# Mutations in a minibinder against an ArsR family regulator

The target is a bacterial ArsR family transcriptional regulator.

Target sequence: MTDMITMISHLNAKMKFLRGVAERTRLNILLTLREGEKTVNDITTLTGGTQSNISQHLACLKGCGIISRRQEGKYCYYALSGPHMLDFLNMLDVLMDEIGCDVACCGMNASLVPGEKDEQEA

Starting binder: SMAALKQQYYDTLDSMITELKGMIADPANDDDRGDRAIWVIFTLILRQAKRDREQAVRMMAEHARERARTGTPD

Predicted structure:
Amino acid sequence: MTDMITMISHLNAKMKFLRGVAERTRLNILLTLREGEKTVNDITTLTGGTQSNISQHLACLKGCGIISRRQEGKYCYYALSGPHMLDFLNMLDVLMDEIGCDVACCGMNASLVPGEKDEQEA
Amino acid sequence: SMAALKQQYYDTLDSMITELKGMIADPANDDDRGDRAIWVIFTLILRQAKRDREQAVRMMAEHARERARTGTPD
Repeated sequence: MTDMITMISHLNAKMKFLRGVAERTRLNILLTLREGEKTVNDITTLTGGTQSNISQHLACLKGCGIISRRQEGKYCYYALSGPHMLDFLNMLDVLMDEIGCDVACCGMNASLVPGEKDEQEA
Repeated sequence: SMAALKQQYYDTLDSMITELKGMIADPANDDDRGDRAIWVIFTLILRQAKRDREQAVRMMAEHARERARTGTPD
């Protein structure tokens, strides 16, 4: 009983997280935060966006629980929510290194879904 | 009920699979290195979700057989 309810809850949380990171600008913001907390101005400079657009994405990421915000004096600093978020972003680099050639070749996207074509008994 | 929970679990997986397929197929995610990294993650999670959905079908079938054998309510 508890396991089934917990499993459903974890799936829903996973999808909320994936929707939060499934945007080019939001992912770039998260990558700048790997090195430590930053202000909106720092993030805007590093990503090349507008402050208004970056602020909207930061609100979304904070609302999803992916980043946290703290105020020190007159500045607000944004950071990854915790070390597990940092681990996730570093794992993306590992995955890209392991399969980067396959991903870079457009015709190999189907091969990066191993079993998609063989999900019926291969 | 246990049957209802198992159905909700299946439906959640099915919805997740549909959404992941849409995210993977989005042409806007096709050309950027960051998009490709996320695409790989979506693809791996999609594969596991499909396996979990198959297992959910087996769990529902087993529960139905047990209910039929024992005559117990859901």

All structures and changes in binding described here come from computer prediction rather than laboratory measurement.

1. The binder's Phe42, in helix 2, rests against the target's Leu18 and Ala22. Is leucine in its place harmful or helpful to the complex? Helpful, the prediction says. Leucine keeps both partners, while the binder's Leu44 loses touch with the target's Leu95. A smaller aliphatic side chain may fit this patch better than a ring. The variant replaces the starting binder as the reference, the best design so far, on which each new mutation is made.

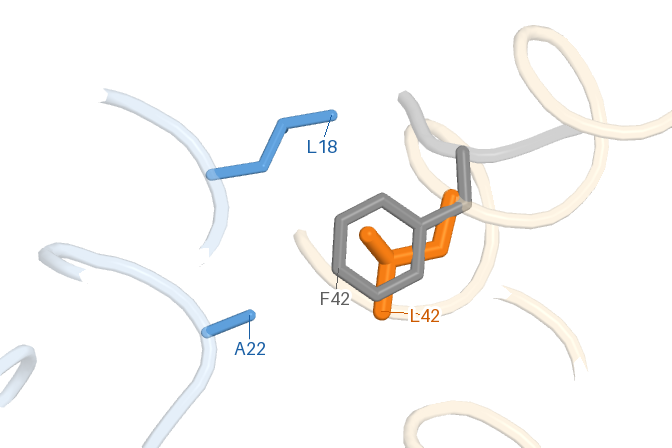
Leucine (orange) in place of Phe42 (gray), with the target's Leu18 and Ala22 in blue. Dashes in these pictures mark polar contacts in a single prediction; the text counts only contacts that most of the models share.

2. Glu19, in binder helix 1, lies against the target's Met15 and forms a salt bridge with its Arg19. What is the expected effect of tyrosine in its place? Binding is expected to diminish sharply. No reliable bound arrangement emerges, perhaps because a bulky, neutral ring cannot replace the charge pair.

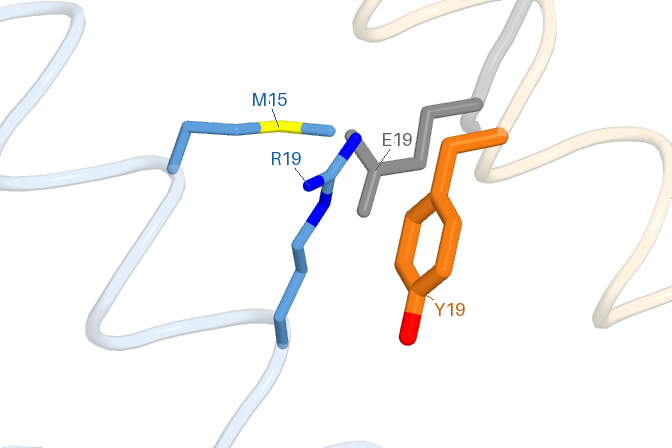
Tyrosine in place of Glu19, with the target's Met15 and Arg19.

3. Asp31, in the binder's loop, forms a salt bridge with the target's Arg24. If the reference acquires proline here, which way does binding move? Probably nowhere; the prediction stays flat. Proline has no lasting target contact, but the binder's Arg33 gains a backbone hydrogen bond to Arg24, and its Asp35 and Ile38 meet the target's Leu27 and Val21, respectively. These gains may offset the lost bridge. The mutation is not kept.

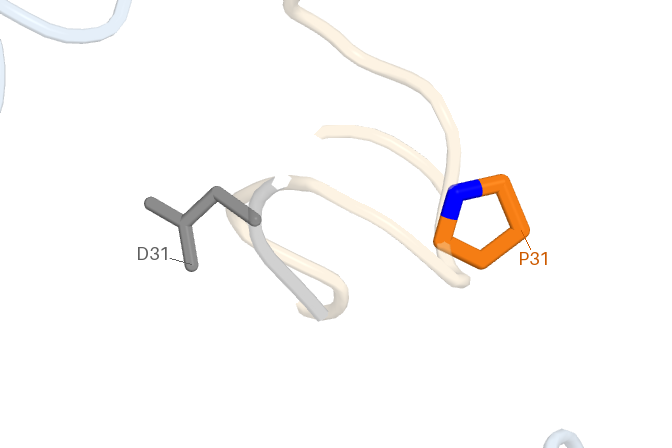
Proline in place of Asp31, overlaid, with no target residue near enough to draw.

4. Tyr9, in binder helix 1, nestles among the target's Met4, Met7, Ile8 and Leu11. What affinity change is expected with valine in its place? A large decrease. The binder can no longer be placed with confidence, which suggests that valine is too short to cover this hydrophobic surface.

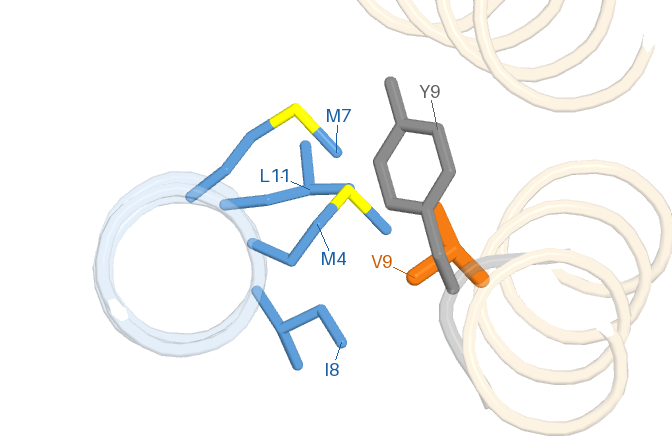
Valine in place of Tyr9, with the target's Met4, Met7, Ile8 and Leu11.

5. Asp35, in binder helix 2, pairs its charge with the target's Arg24. True or false: with methionine in its place, the binder is predicted to bind less well than the reference? False; predicted binding is far better. Methionine lies against the target's Ala22, Glu23, Arg24 and Leu27. The binder's Arg33 also reaches the target's Met96 and forms a salt bridge with its Asp97. Binder Ile38 trades target Leu27 for Phe88, while binder Ile41 and Leu42 let go of target Leu92 and Ala22, respectively. Broad packing seems worth more here than the charge pair. This variant becomes the reference.

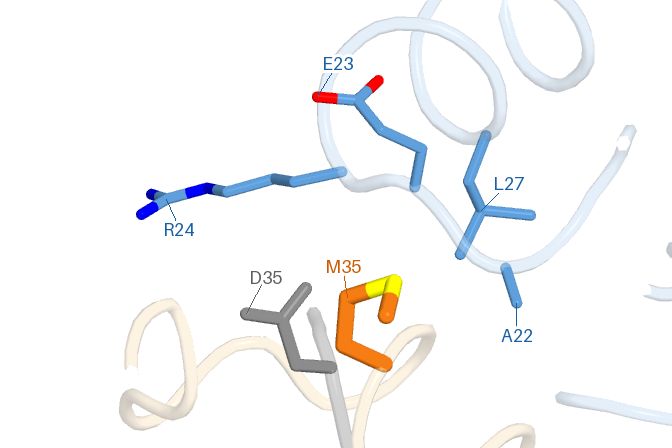
Methionine in place of Asp35, with the target's Ala22, Glu23, Arg24 and Leu27.

6. Glu54, in binder helix 2, has no consistent contact with the target. Does lysine in its place cost affinity? No, predicted affinity is preserved. Lysine finds no partner either, which probably explains why reversing the charge matters so little. The reference stays as it is.

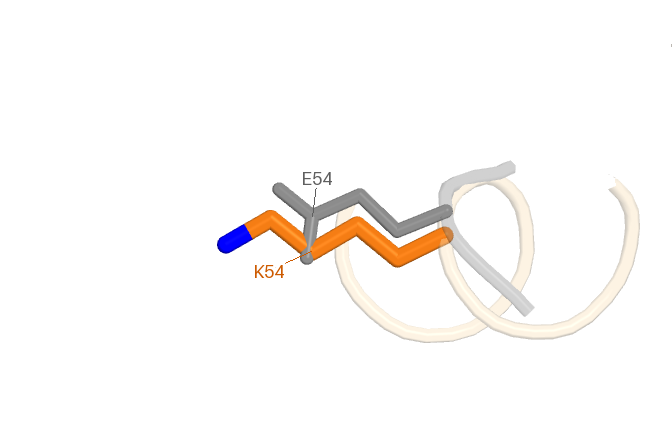
Lysine in place of Glu54, with no target residue near enough to draw.

7. Arg36, in binder helix 2, leans on the target's Met96. Does leucine in its place help or harm the complex? It is predicted to do great harm, leaving no convincing bound structure. Leucine ought to suit a methionine neighbor, so that contact alone does not explain the result; the positive charge or reach of arginine may matter.

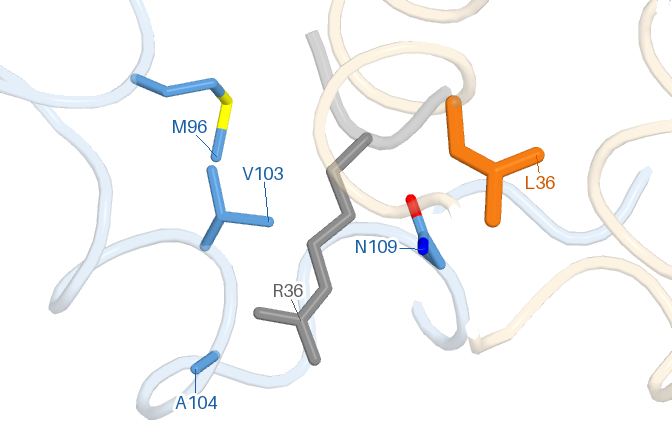
Leucine in place of Arg36, overlaid, with the target's Met96, Val103, Ala104 and Asn109.

8. Leu13, in binder helix 1, touches the target's Leu11. In short, what should threonine in its place do to binding? It is expected to weaken binding severely. The complex becomes too uncertain to read contacts from. Threonine is shorter, more polar and less suited to a helix, so both the packing and the fold may suffer.

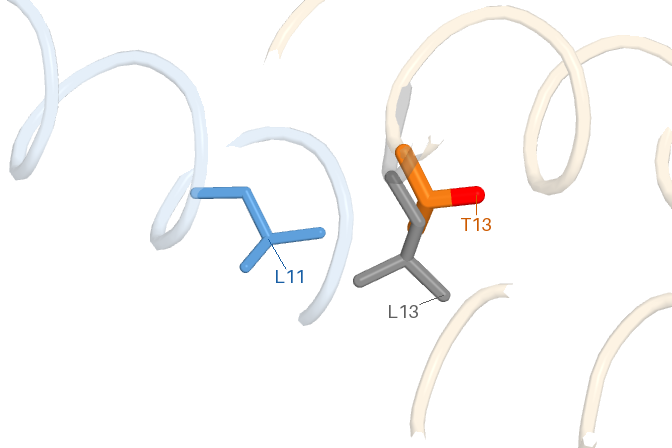
Threonine in place of Leu13, with the target's Leu11.

9. Pro27, at the end of binder helix 1, has no regular partner on the target. If the reference takes leucine here, in which direction does predicted binding move? Upward, most likely. The leucine only grazes the target's Ala22, too little to explain the gain; removing proline may let the helix end and loop settle differently. The mutation is carried forward in the new reference.

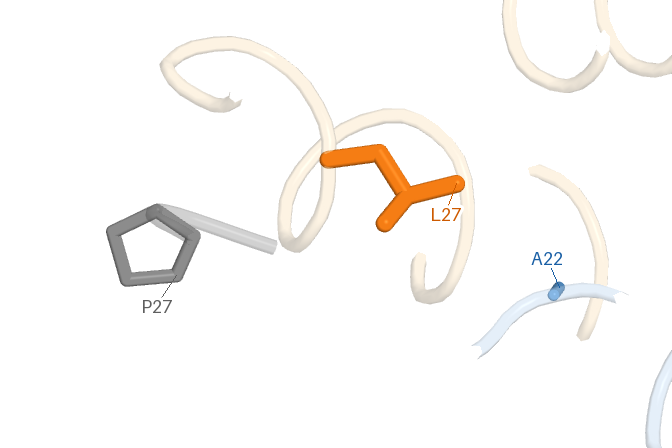
Leucine in place of Pro27, overlaid, with the target's Ala22.

10. In this reference, the binder's loop residue Asp31 merely brushes the target's Met108. What is the expected affinity change with valine in its place? None to speak of. Valine makes no stable contact, and there was apparently little to lose. Aspartate stays.

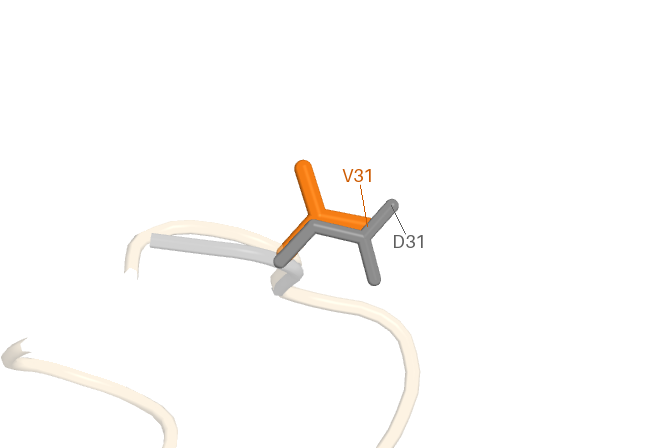
Valine in place of Asp31, overlaid, with no target residue near enough to draw.

11. Met16, in binder helix 1, sits against the target's Leu11 and Met15. True or false: tryptophan in its place weakens predicted binding? True, the variant is modelled to bind less well. Tryptophan keeps both partners and adds the target's Lys14, but the binder's Met2, Tyr9 and Ile45 lose the target's Met1, Leu11 and Lys14, respectively. The large ring probably makes room for itself at the expense of packing elsewhere.

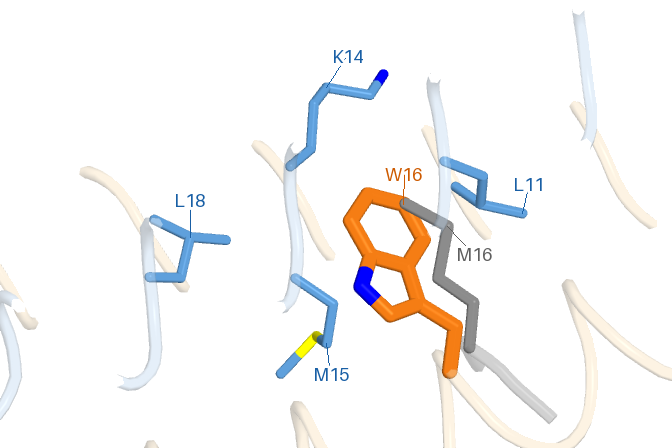
Tryptophan in place of Met16, with the target's Leu11, Lys14, Met15 and Leu18.

12. Leu5, in binder helix 1, meets the target's Met4 and Ile5. Is affinity lost with methionine in its place? No, computed affinity holds. Methionine touches the same residues, so either hydrophobic side chain seems to serve. The reference keeps leucine.

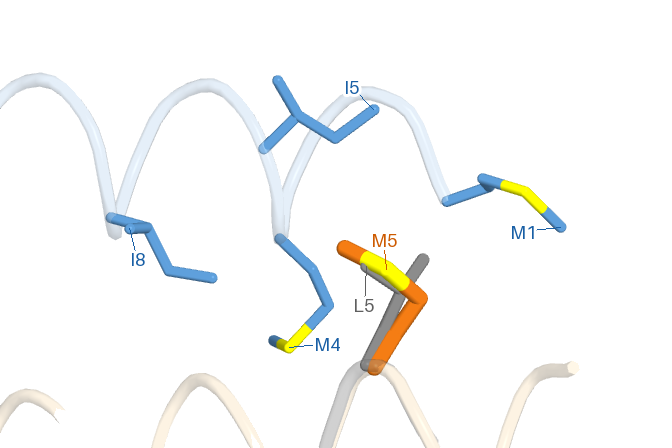
Methionine in place of Leu5, overlaid, with the target's Met1, Met4, Ile5 and Ile8.

13. Leu20, in binder helix 1, presses on the target's Met15. Is histidine in its place harmful or helpful? Very harmful, by prediction. No dependable complex is found, possibly because a polar ring sits poorly where leucine supplies a nonpolar surface.

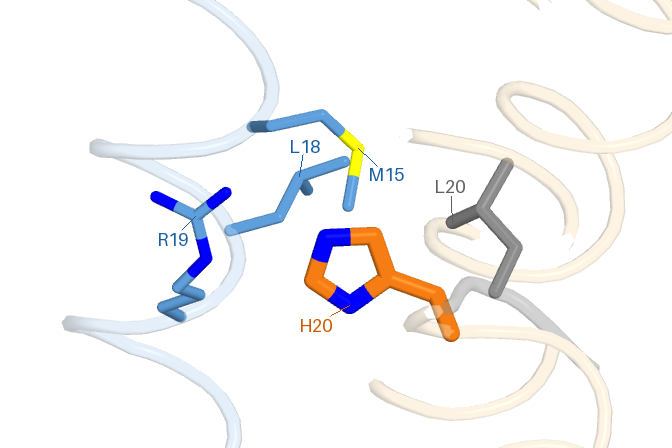
Histidine in place of Leu20, overlaid, with the target's Met15, Leu18 and Arg19.

14. Met59, in binder helix 2, reaches the target's Met4. What effect on binding is expected from leucine in its place? Essentially none. Leucine does not maintain the contact, which suggests that it contributes little. The mutation is set aside.

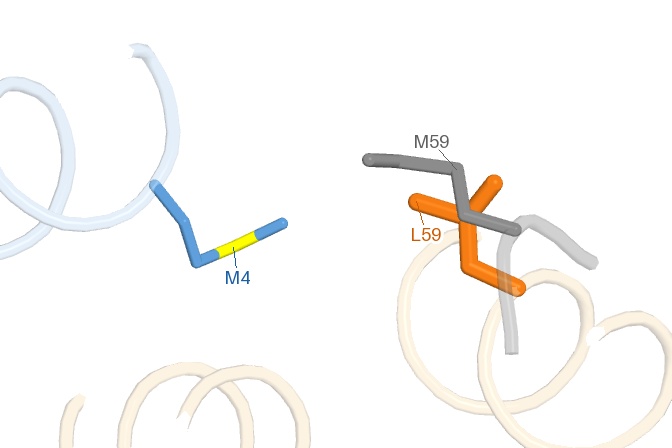
Leucine in place of Met59, with the target's Met4.

15. This step returns to the binder's Asp31, lightly touching the target's Met108. With Leu27 and Met35 now in the binder, where does proline in place of Asp31 move binding? Probably nowhere, according to the prediction. Proline just skims the target's Arg24, and this loop side chain again appears to matter little. The reference is unchanged.

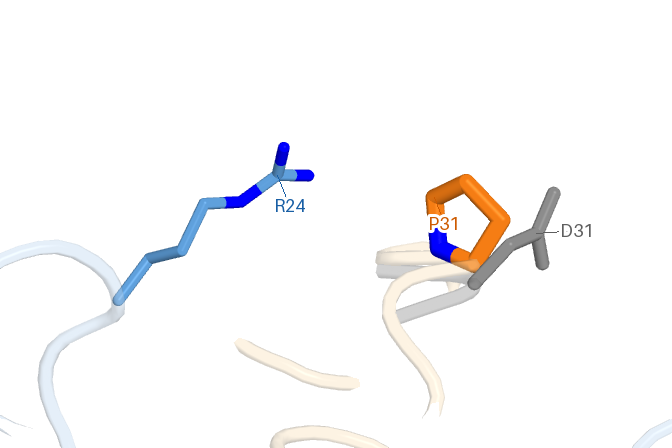
Proline in place of Asp31, overlaid, with the target's Arg24.

16. Ala37, in binder helix 2, tucks against the target's Leu92 and Met96. What affinity change is expected with lysine in its place? A decrease. Lysine keeps those contacts and even forms a salt bridge with the target's Asp93. However, the binder's Arg33, Ile38 and Ile45 lose the target's Met96, Phe88 and Lys14, respectively. The longer side chain may disturb a close fit.

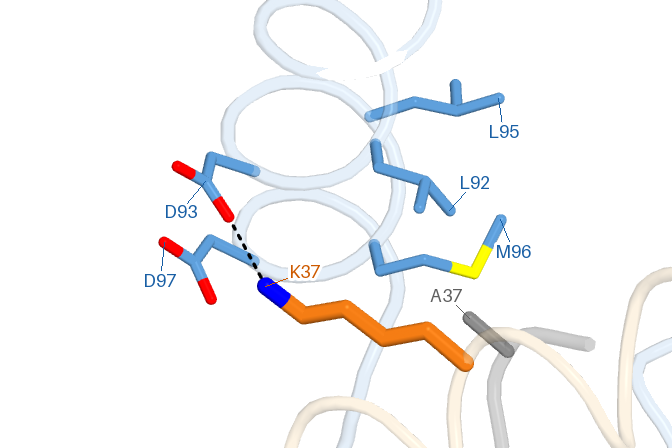
Lysine in place of Ala37, with the target's Leu92, Asp93, Leu95, Met96 and Asp97.

17. The reference still has Ala37 against the target's Leu92 and Met96. True or false: glutamate in its place lowers predicted affinity? True. Glutamate retains both partners but brings its negative charge near the target's Asp93. Although the binder's Trp39 gains the target's Gly107 and Met108, the same contacts disappear as with lysine. Since both charges do worse than alanine, size is the likelier shared problem.

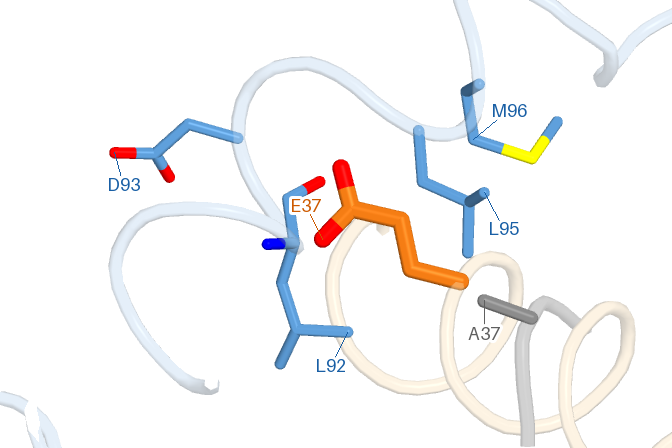
Glutamate in place of Ala37, with the target's Leu92, Asp93, Leu95 and Met96.

18. Gln55, in binder helix 2, makes no sustained contact with the target. Does the binder lose affinity with glutamate in its place? No, modelled affinity is about the same. Glutamate also stays clear of the target, so its charge presumably goes unfelt. Glutamine is retained.

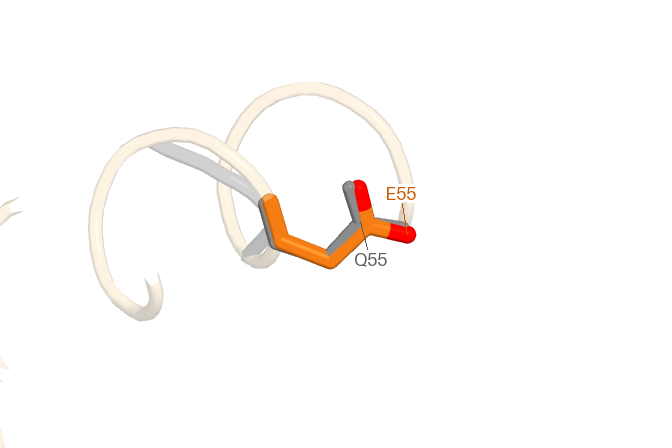
Glutamate in place of Gln55, overlaid, with no target residue near enough to draw.

19. Arg36, in binder helix 2, still rests on the target's Met96. Is lysine in its place harmful or helpful? Neither; the prediction is roughly neutral, and arginine stays. Lysine preserves the Met96 contact. Set beside leucine in step 7, this suggests that the position needs a long, positively charged side chain.

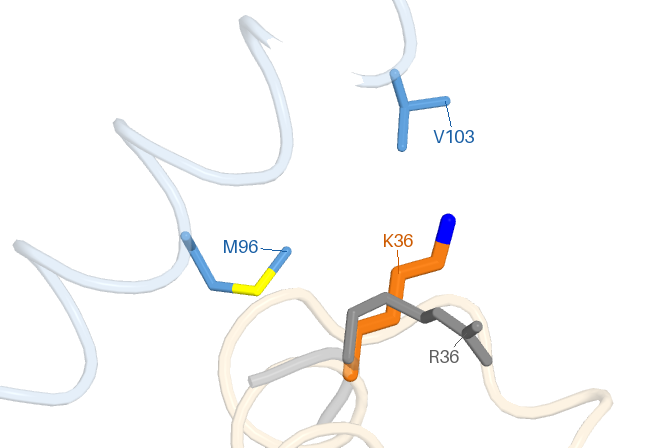
Lysine in place of Arg36, with the target's Met96 and Val103.

The best design overall is the reference from step 9, with leucine in place of Phe42, methionine in place of Asp35 and leucine in place of Pro27. Its interface is confidently modelled, and it is predicted to bind far better than the start.

Final binder: SMAALKQQYYDTLDSMITELKGMIADLANDDDRGMRAIWVILTLILRQAKRDREQAVRMMAEHARERARTGTPD

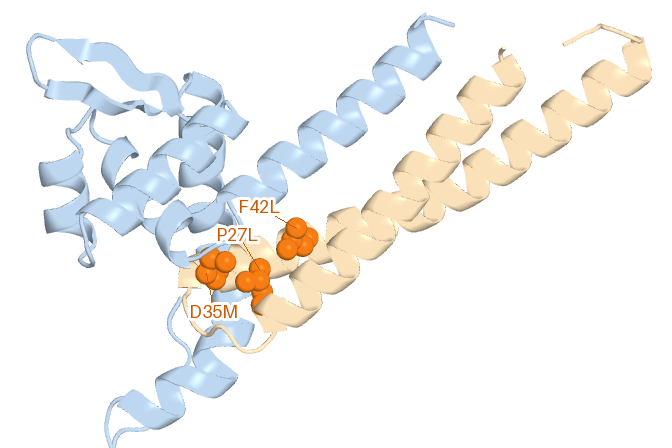
The final complex, with the target in pale blue, the binder in pale orange and the side chains that differ from the start as orange spheres.

The predictions favor a binder that lays two largely hydrophobic helical faces on this target. On binder helix 1, they favor a large aromatic residue at position 9, leucines at 13 and 20, and a flexible methionine at 16, together covering the target's helical face from Met4 to Met15. The binder's Glu19 adds an acidic partner for the target's Arg19. Leucine is preferred to proline at binder position 27, though contacts do not show why.

On binder helix 2, they favor methionine at 35 against the target's Ala22 to Arg24 and Leu27, arginine or lysine at 36, a small alanine at 37, and leucine at 42 against the target's Leu18. The binder's Ile38, Ile41 and Ile45 also line the interface but are not varied here. Binder positions 5, 31, 54, 55 and 59 tolerate the mutations tried, without gain.

The predictions argue against shrinking the binder's Tyr9, putting polar residues at 13 or 20, replacing the charged residues at 19 or 36 with hydrophobic ones, and adding bulk at 16 or 37, even when the larger side chain gains a contact of its own.